# Design review of a minibinder against BirA

The target was the bifunctional ligase/repressor BirA from unclassified Candidatus Omnitrophota.

Target sequence: MLDKLIHFLKSADGYISGEEISRSFNISRAGIWKHIQELRSLGYEFEAVPHLGYKLVSSPDRLFPSEIKFQLKTKKIGEHIIYYDTISSTMDEAFRLAVDGAEEGTVICAEGQSKGRGRLGRTWSSPKGKGIYVSIILRPQVSPNAVSQITLLSAVAVCEAIKNASGLTAAIKWPNDLLINGKKCVGILTEMNAEIDRIKFVTVGIGVNVNTAANQLLPHATSLKNETRQNFSRVELLQEILRRIEYWYLQFQGKGFGEVVEKWKELSSTLGKHIRIVNAGQSIEGKAIDLDEDGGLVIRQDNTGTIIKKMTGDVVQIM

Starting binder sequence: MRHIISAPSKNPKYKELTLEFDADEQTLKQAIEFLRKLGESRKDPEEELEKFRKIIRKYLGDQ

Modelled complex:
């Protein structure tokens, strides 16, 4: 009922009479008033004018499924949205639901996370109402060896979404960090359940520092708000993230990884730089010269000139 | 990052062999190939699975 009423009011150009709402939803005028008061308690603002009816003035900056779905127009991603005010981690919930058979395109979002996860056991600071904390369930028809390609396409998608929604240019630090002016703004994680020759599912976790205040950010992190000194709609940004992820996900499955590679190279903060990669207790220094067709970072080593490829690792030095 | 990978087993005591590790995907390709080969063997897989888990932990160097 409330979701349909919000959709009806958001679609309108101006006031909708109480009589029109009453007819459309088969509810009394008292019932309408009660639902409007419920929506006000959630942060929605309305003008109510006698003889004209109700007009939605503003929606709260909350990741309610009805807000995210409004004019989303994706084919699958976001068809089912599961919302939490606070949860331990959207990744843990997404993995659990995917094991239980949740469909491809199911999105788990939360206003805040108490145990947000980063790579290598690190935490992702997830203050309530300030960032985007989402996980997406995918069931790609590709080899398990391709899971890193899903991380990379997600990075491209989020960079495009940030540009479209904010005008800011994010750059990709291989393999999964997005930077604005050299500081981390987005983290992307993937987890997989697979048989040796097919993927059962992948969960993609995305954390974006949108309106996060400086005192809630780690020393090497930033937010869209911190970079621009203005607040952004988390709903509009999340909608754009979901649209761009679906575009690249479908492109990847239909035409392979090549177009993702080309776009990734345009967005890279790693290519062309002298880097140090740490992997499994060993470090390699060299120039990052390319991203190859499977998503590996191609490096020319300093000491030998030998060209090697790394599929994963931590880039700890960029010059 | 949690990866769960399973393979069929020719040992009739096992419906499938499963390997779970909470690590960066650095060893993913190796884990897939190891589990495939182990599933093709009729030997008892438990000792080999434990050996591989120890190698993963040592190779990654971080817990």
């Amino acid at each position: 009922m409330l979701d349909k009423l919000i959709h009806f009011l958001k679609s309108a150009d101006g006031y909708i009479s109480g009589e029109e709402i009453s007819r459309s939803f088969n509810i009394s005028r008292a019932g309408i008033w009660k639902h409007i008061q419920e929506l006000r308690s959630l942060g929605y603002e309305f003008e109510a004018v006698p003889h004209l009816g109700y007009k939605l003035v503003s929606s709260p900056d909350r990741l309610f499924p009805s807000e995210i779905k409004f004019q989303l127009k994706t084919k699958k991603i976001g068809e089912h949205i599961i919302y939490y005010d606070t949860i331990s981690s959207t990744m843990d919930e997404a993995f659990r639901l995917a094991v239980d058979g949740a469909e491809e395109g199911t999105v788990i979002c939360a206003e805040g996370q108490s145990k947000g996860r980063g790579r290598l056991g690190r935490t992702w600071s997830s203050p309530k109402g300030k960032g985007i904390y989402v996980s997406i369930i995918l069931r790609p028809q590709v080899s398990p060896n391709a899971v890193s390609q899903i991380t990379l396409l997600s990075a491209v998608a989020v960079c495009e979404a940030i540009k479209n929604a904010s005008g800011l240019t994010a750059a990709i630090k291989w393999p999964n960090d997005l930077l604005i002016n050299g500081k981390k703004c987005v983290g992307i994680l993937t987890e997989m359940n697979a048989e040796i020759d097919r993927i059962k599912f992948v969960t993609v976790g995305i954390g974006v520092n949108v309106n996060t205040a400086a005192n809630q950010l780690l020393p090497h992190a930033t937010s869209l708000k911190n970079e621009t000194r203005q607040n952004f709609s988390r709903v509009e940004l999340l909608q754009e993230i979901l649209r761009r992820i679906e575009y690249w996900y479908l492109q990847f499955q239909g035409k392979g990884f090549g177009e993702v590679v080309e776009k990734w190279k345009e967005l890279s903060s790693t290519l062309g730089k002298h880097i140090r990669i740490v992997n499994a207790g060993q470090s390699i220094e060299g120039k990052a010269i390319d991203l190859d067709e499977d998503g590996g970072l191609v490096i020319r080593q300093d000491n030998t000139g030998t060209i090697i490829k790394k599929m994963t690792g931590d880039v700890v030095q960029i010059m | 990052m949690r990866h769960i990978i399973s393979a069929p087993s020719k040992n009739p005591k096992y419906k499938e062999l499963t390997l779970e590790f909470d690590a960066d995907e650095q060893t993913l390709k190796q884990a897939i190939e190891f589990l495939r080969k182990l599933g093709e063997s009729r030997k008892d897989p438990e000792e080999e699975l434990e050996k591989f888990r120890k190698i993963i932990r040592k190779y990654l160097g971080d817990q």

All structures and binding outcomes described here were computed, and none was tested by experiment.

## 1. E25T

The first variant put threonine in place of the binder's loop residue E25. The starting design had no reliable placement on the target, so the glutamate had no contacts to assign. E25T was predicted to bind more tightly and became the incumbent, the design on which further mutations were made. T25 formed no consistent contact, so the benefit may have come from removing a charge or altering the loop.

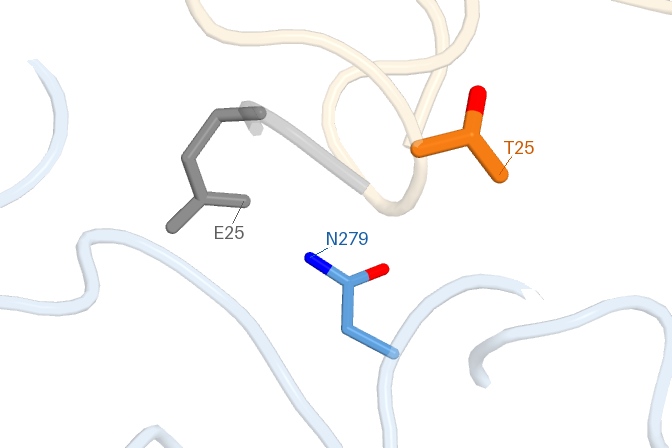
E25T near target N279, with the old binder laid onto the new pose, the old side chain in gray, the new in orange and the target in blue. In every panel, a dashed line is a polar contact in that particular model; only those that persist from model to model count as bonds in the text.

## 2. S6Y+A7R

In the binder's first strand, S6 made backbone hydrogen bonds with target A194 and I196, while A7 rested against I196. The variant came out far behind in the prediction and was dropped. It had no dependable binding position. Bulky side chains may have obstructed the pairing of binder and target strands, although the two mutations were not separated.

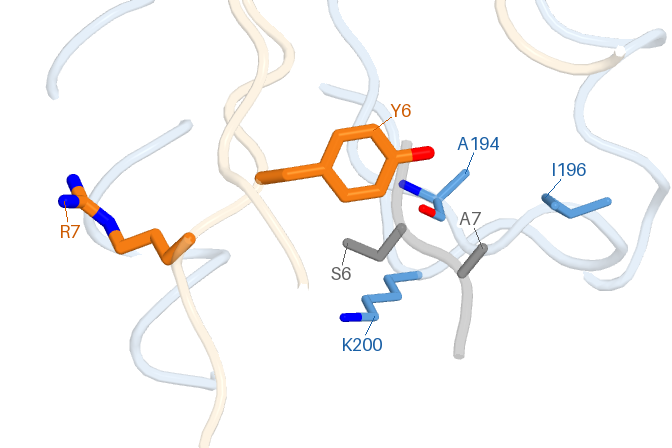
S6Y+A7R laid onto the incumbent's pose, beside target A194, I196 and K200.

## 3. H3V+L28V+Y59F

Binder H3, in the first strand, touched target V147, E191 and M192. L28, in the first helix, lay against target P144 and M192, and Y59, in the second helix, against target A280. Together the mutations were expected to help, and all were carried forward.

V3 retained only M192, while V28 and F59 kept their predecessors' partners. Binder M1, K29 and I32 gained packing on target V147, N145 and P144, respectively. Binder R2 left the like-charged target R117 but lost a backbone hydrogen bond to target E191, and binder D24 stopped packing on target R119. Smaller nonpolar side chains may have seated the binder better, though no single mutation could be credited.

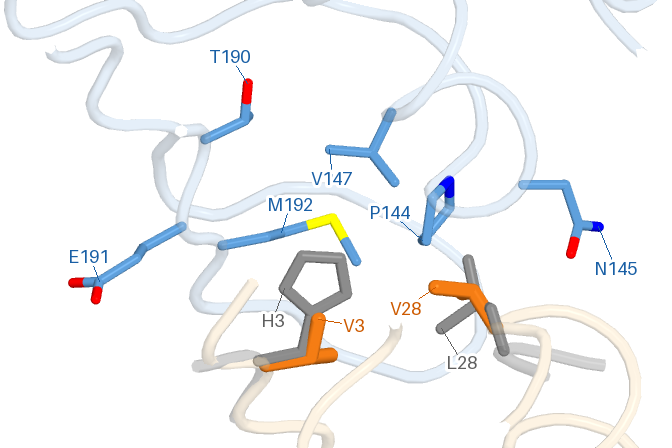
H3V and L28V among target P144, N145, V147, T190, E191 and M192.

## 4. A7N

This mutation placed a larger, polar amide where binder A7 met target I196. The variant was predicted to bind far more weakly, and alanine stayed. No convincing complex emerged. Since the variant containing A7R fared similarly, this position probably had little tolerance for larger polar groups beside the target's isoleucine.

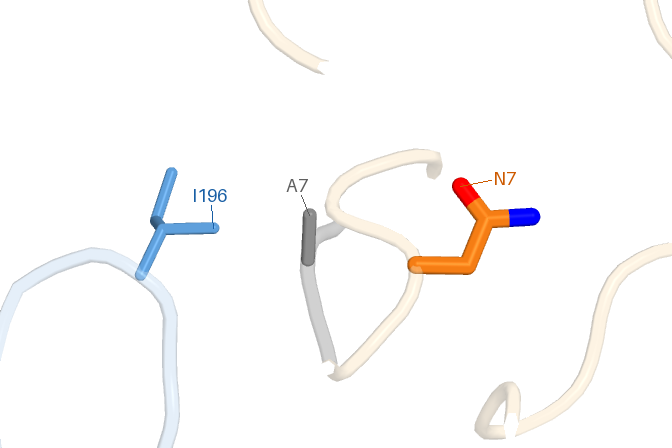
A7N laid onto the incumbent's pose, next to target I196.

## 5. I4M+R36M+F59L

Binder I4 packed against target F95 and N193 and paired its backbone with M192 and A194. In the binder's helices, R36 touched target I196 and F59 touched target A280. The combination was predicted to be harmful and was set aside.

M4 kept the pairing and N193 but lost F95. M36 still reached I196, whereas L59 only grazed target N279 and A280. Binder T25 gained a hydrogen bond to target S148, and binder A7 lost I196. Poorer packing at position 4 or 59 was a plausible cause.

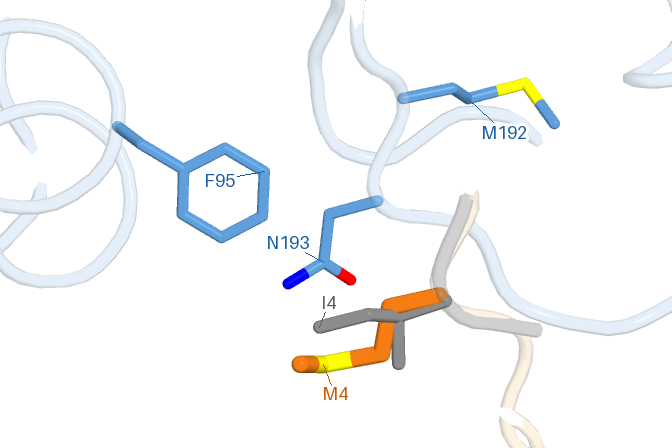
I4M with target F95, M192 and N193.

## 6. R2Y+D24Y+K29I

Binder R2 formed a salt bridge with target E191, leaned on F95 and paired with the backbone of M192. Binder D24, in a loop, bridged to target R119, touched L120 and made a backbone hydrogen bond to T312. Binder K29, in the first helix, packed against and hydrogen-bonded to target N145.

The variant fell far behind in the prediction and was not kept. It could not be placed reliably. Neutral tyrosines cannot preserve either salt bridge, which offered a likely explanation, although K29I may also have contributed.

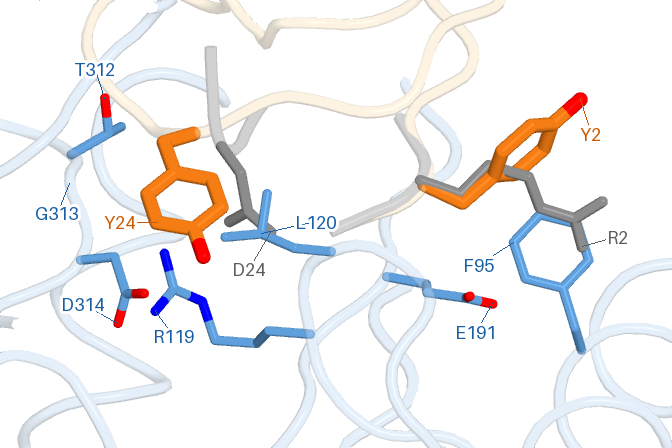
R2Y and D24Y laid onto the incumbent's pose, with target F95, R119, L120, E191, T312, G313 and D314.

## 7. A31V

A31, in the binder's first helix, had no regular contact with the target. Valine was predicted to be helpful and joined the incumbent. V31 also lacked a target partner, but binder D24 gained a backbone hydrogen bond to target N279, and binder K29 stopped packing on target N145. The effect was presumably indirect, perhaps through better packing within the binder.

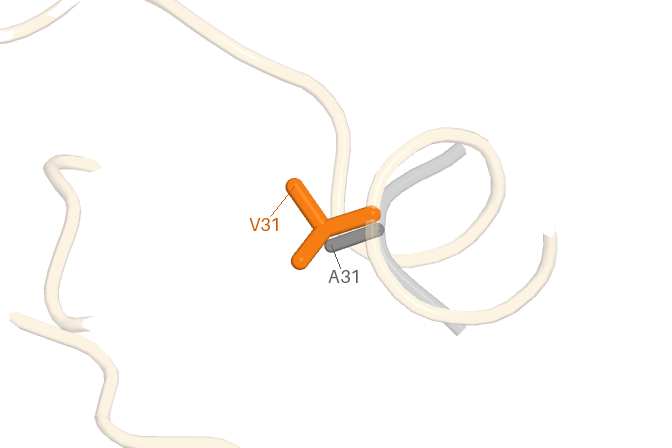
A31V, with no target residue close enough to draw.

## 8. I5H+A23T

Binder I5 lay against target I196, and the backbone of binder loop residue A23 hydrogen-bonded to target T312. The pair was expected to hurt badly and was discarded. The variant had no trustworthy pose. Histidine may have spoiled a hydrophobic contact, or branched threonine may have distorted the loop.

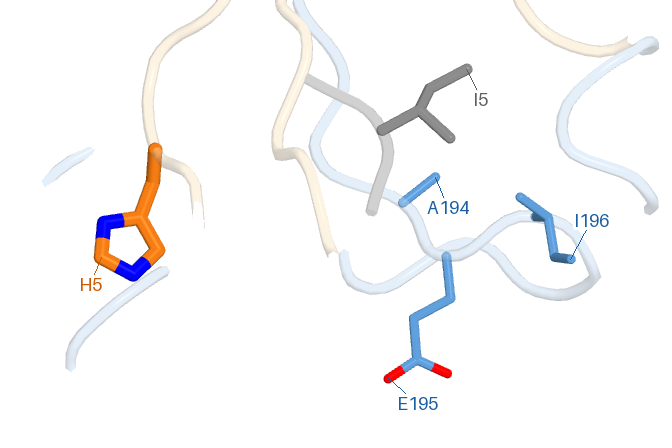
I5H laid onto the incumbent's pose, near target A194, E195 and I196.

## 9. K29D+K58F

Binder K29 made a backbone hydrogen bond to target N145, while K58, in the second helix, had no lasting target contact. This variant came out ahead in the prediction and became the incumbent.

The binder shifted. D29 had no steady partner, but F58 packed against target N145, D294 and M311. Binder A23 gained a backbone hydrogen bond to target N279 and packing on T312, and binder T25 reached target L120. Binder D24 lost its bond to N279, A7 left target I196, and V28 left target P144. The aromatic ring's new packing was a plausible source of the gain, but it was never tested without K29D.

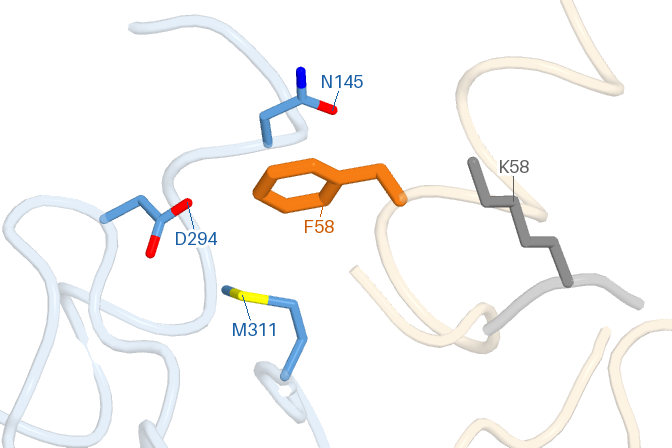
K58F with target N145, D294 and M311, the old binder laid onto the new pose.

## 10. A23Q+F52W

Binder A23 now made backbone hydrogen bonds to target N279 and T312 and packed against the latter. F52, in the second helix, touched target I196. The variant was predicted to bind much more weakly, so the incumbent stood.

Q23 lost the hydrogen bond to T312, while W52 still touched I196. Further along the binder, K51 lost I196, F58 lost target M311, and F59 lost a backbone hydrogen bond to T312. New contacts from binder A7 to I196 and D24 to T312 apparently did not compensate. Either enlarged side chain could have unsettled the second helix.

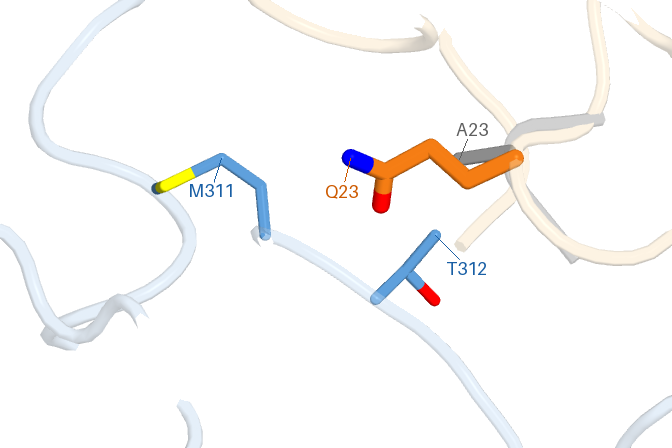
A23Q beside target M311 and T312.

## 11. K13E

This mutation reversed the charge of binder K13, a loop residue with no persistent target contact. It was predicted to be harmless but offered no clear gain, and it was not adopted. E13 likewise found no partner, suggesting that charge at this site mattered little.

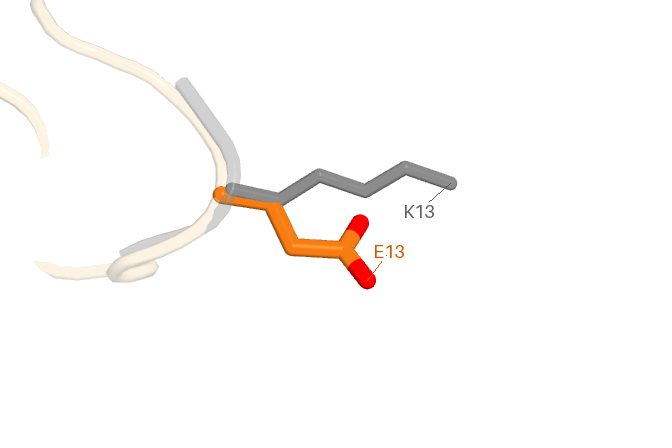
K13E, with no target residue near enough to show.

## 12. A23H

Histidine alone replaced binder A23, whose backbone bonded to target N279 and T312. The mutation was predicted to be very harmful and was rejected. No credible binding arrangement remained. Variants carrying threonine, glutamine and histidine here had all fallen far behind, and this one isolated the position. The loop probably needed a small residue to approach T312.

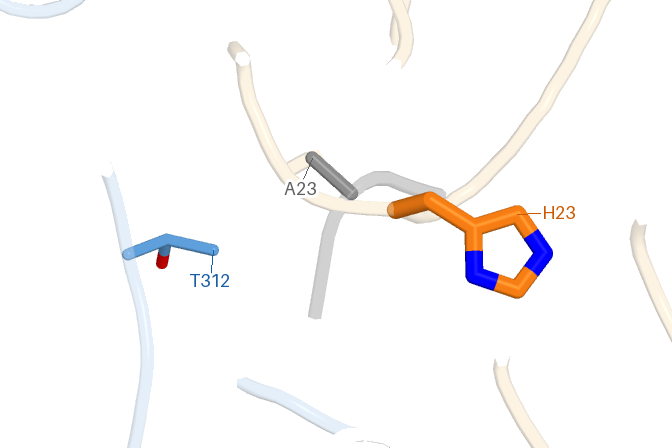
A23H next to target T312.

## 13. Q26E

Binder Q26, in the same loop, only brushed target N279 and A280. The glutamate variant came out far behind in the prediction, and glutamine was retained.

E26 formed a salt bridge with target K310 and touched M311 in a shifted pose. Binder D29 gained a hydrogen bond to target N145, and binder I32 and R36 reached target I196. However, binder R2 lost its salt bridge to target E191, and binder A23 lost its backbone bonds to target N279 and T312. The new charge pair seemed to come at the expense of more valuable interactions.

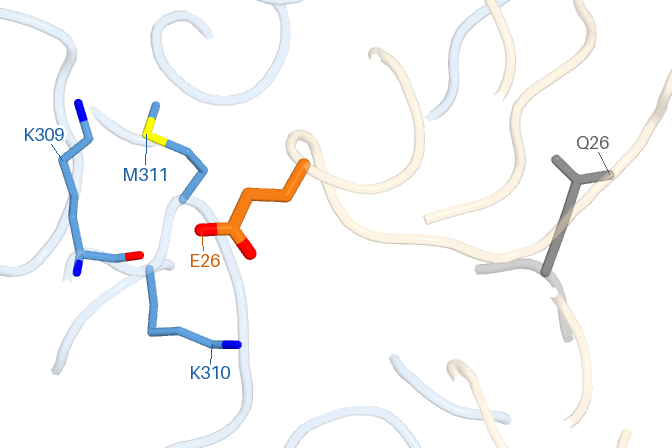
Q26E with target K309, K310 and M311, the old binder laid onto the new pose.

## 14. R2S+D24E

Binder R2 bridged to target E191 and packed on F95, while binder D24 bridged to target R119 and packed on L120. The mutations were expected to hurt and were not carried forward. S2 kept its backbone pairing with target M192 and still touched E191, but lost the salt bridge and F95. E24 held the bridge to R119 and packed there instead of on L120. Losing arginine seemed the likelier cause, though neither mutation was isolated.

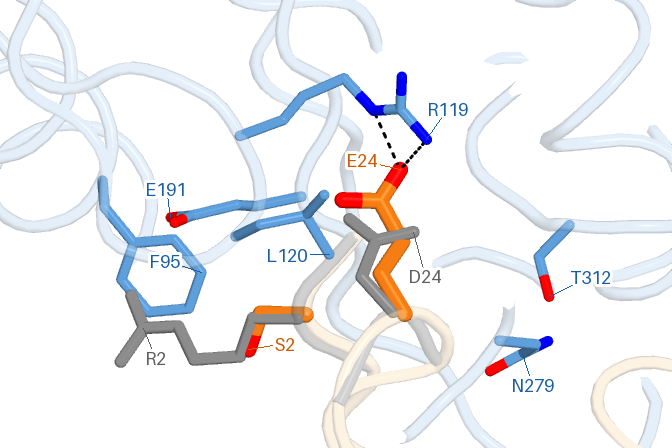
R2S+D24E with target F95, R119, L120, E191, N279 and T312.

## 15. D62I

D62, near the binder's C terminus, formed a salt bridge with target K310. The isoleucine variant came out about level in the prediction, leaving the incumbent in place. I62 packed against target I284 and I308, so hydrophobic contact may have roughly offset the lost charge pair.

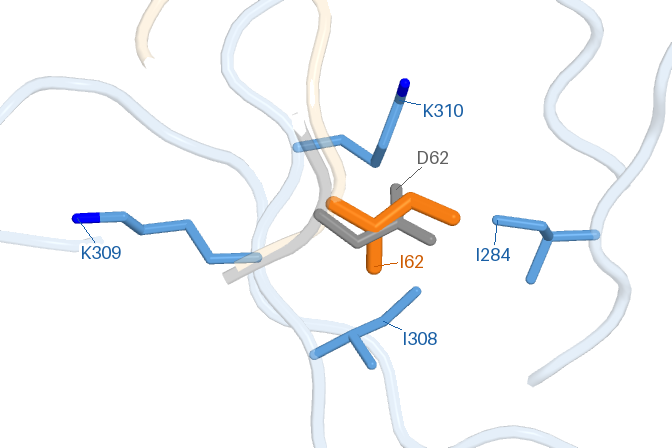
D62I with target I284, I308, K309 and K310.

## The final design

The best design was variant 9, which carried H3V+E25T+L28V+K29D+A31V+K58F+Y59F. It was predicted to bind far more tightly than the start, with a confidently modelled interface.

Final binder sequence: MRVIISAPSKNPKYKELTLEFDADTQTVDQVIEFLRKLGESRKDPEEELEKFRKIIRFFLGDQ

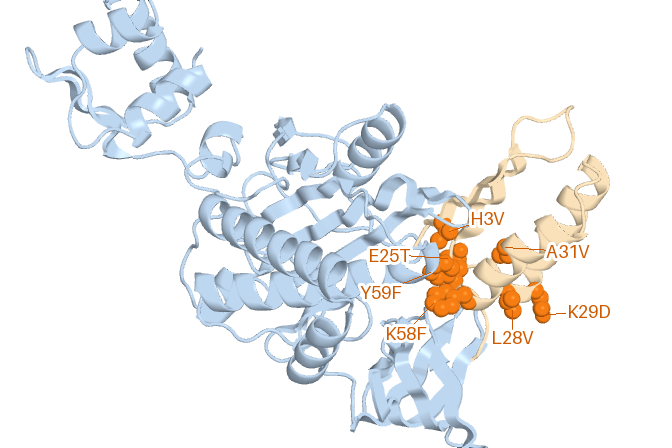
The final complex, with the target in pale blue, the binder in pale orange and the mutated side chains as orange spheres.

## What this target wants from a binder

The predictions favored a binder strand whose positions 2, 4 and 6 paired with the backbone of target M192, A194 and I196. Arginine suited position 2, reaching target E191 and F95, and isoleucine suited position 4. Binder I5, K51, F52 and I55 covered target I196.

In the binder's loop, the predictions favored alanine at 23, against target N279 and T312, and aspartate at 24, facing target R119. The best design also set F58 against target N145, D294 and M311, and F59 against target V147 and M192, although both arrived alongside other mutations. T25 and V31 each helped without an initial direct contact, while positions 13 and 62 tolerated the changes tried.

The predictions disfavored larger residues at binder position 23, larger polar residues at 7 and glutamate at 26. With less certainty, they also argued against replacing R2, I4, I5 or S6.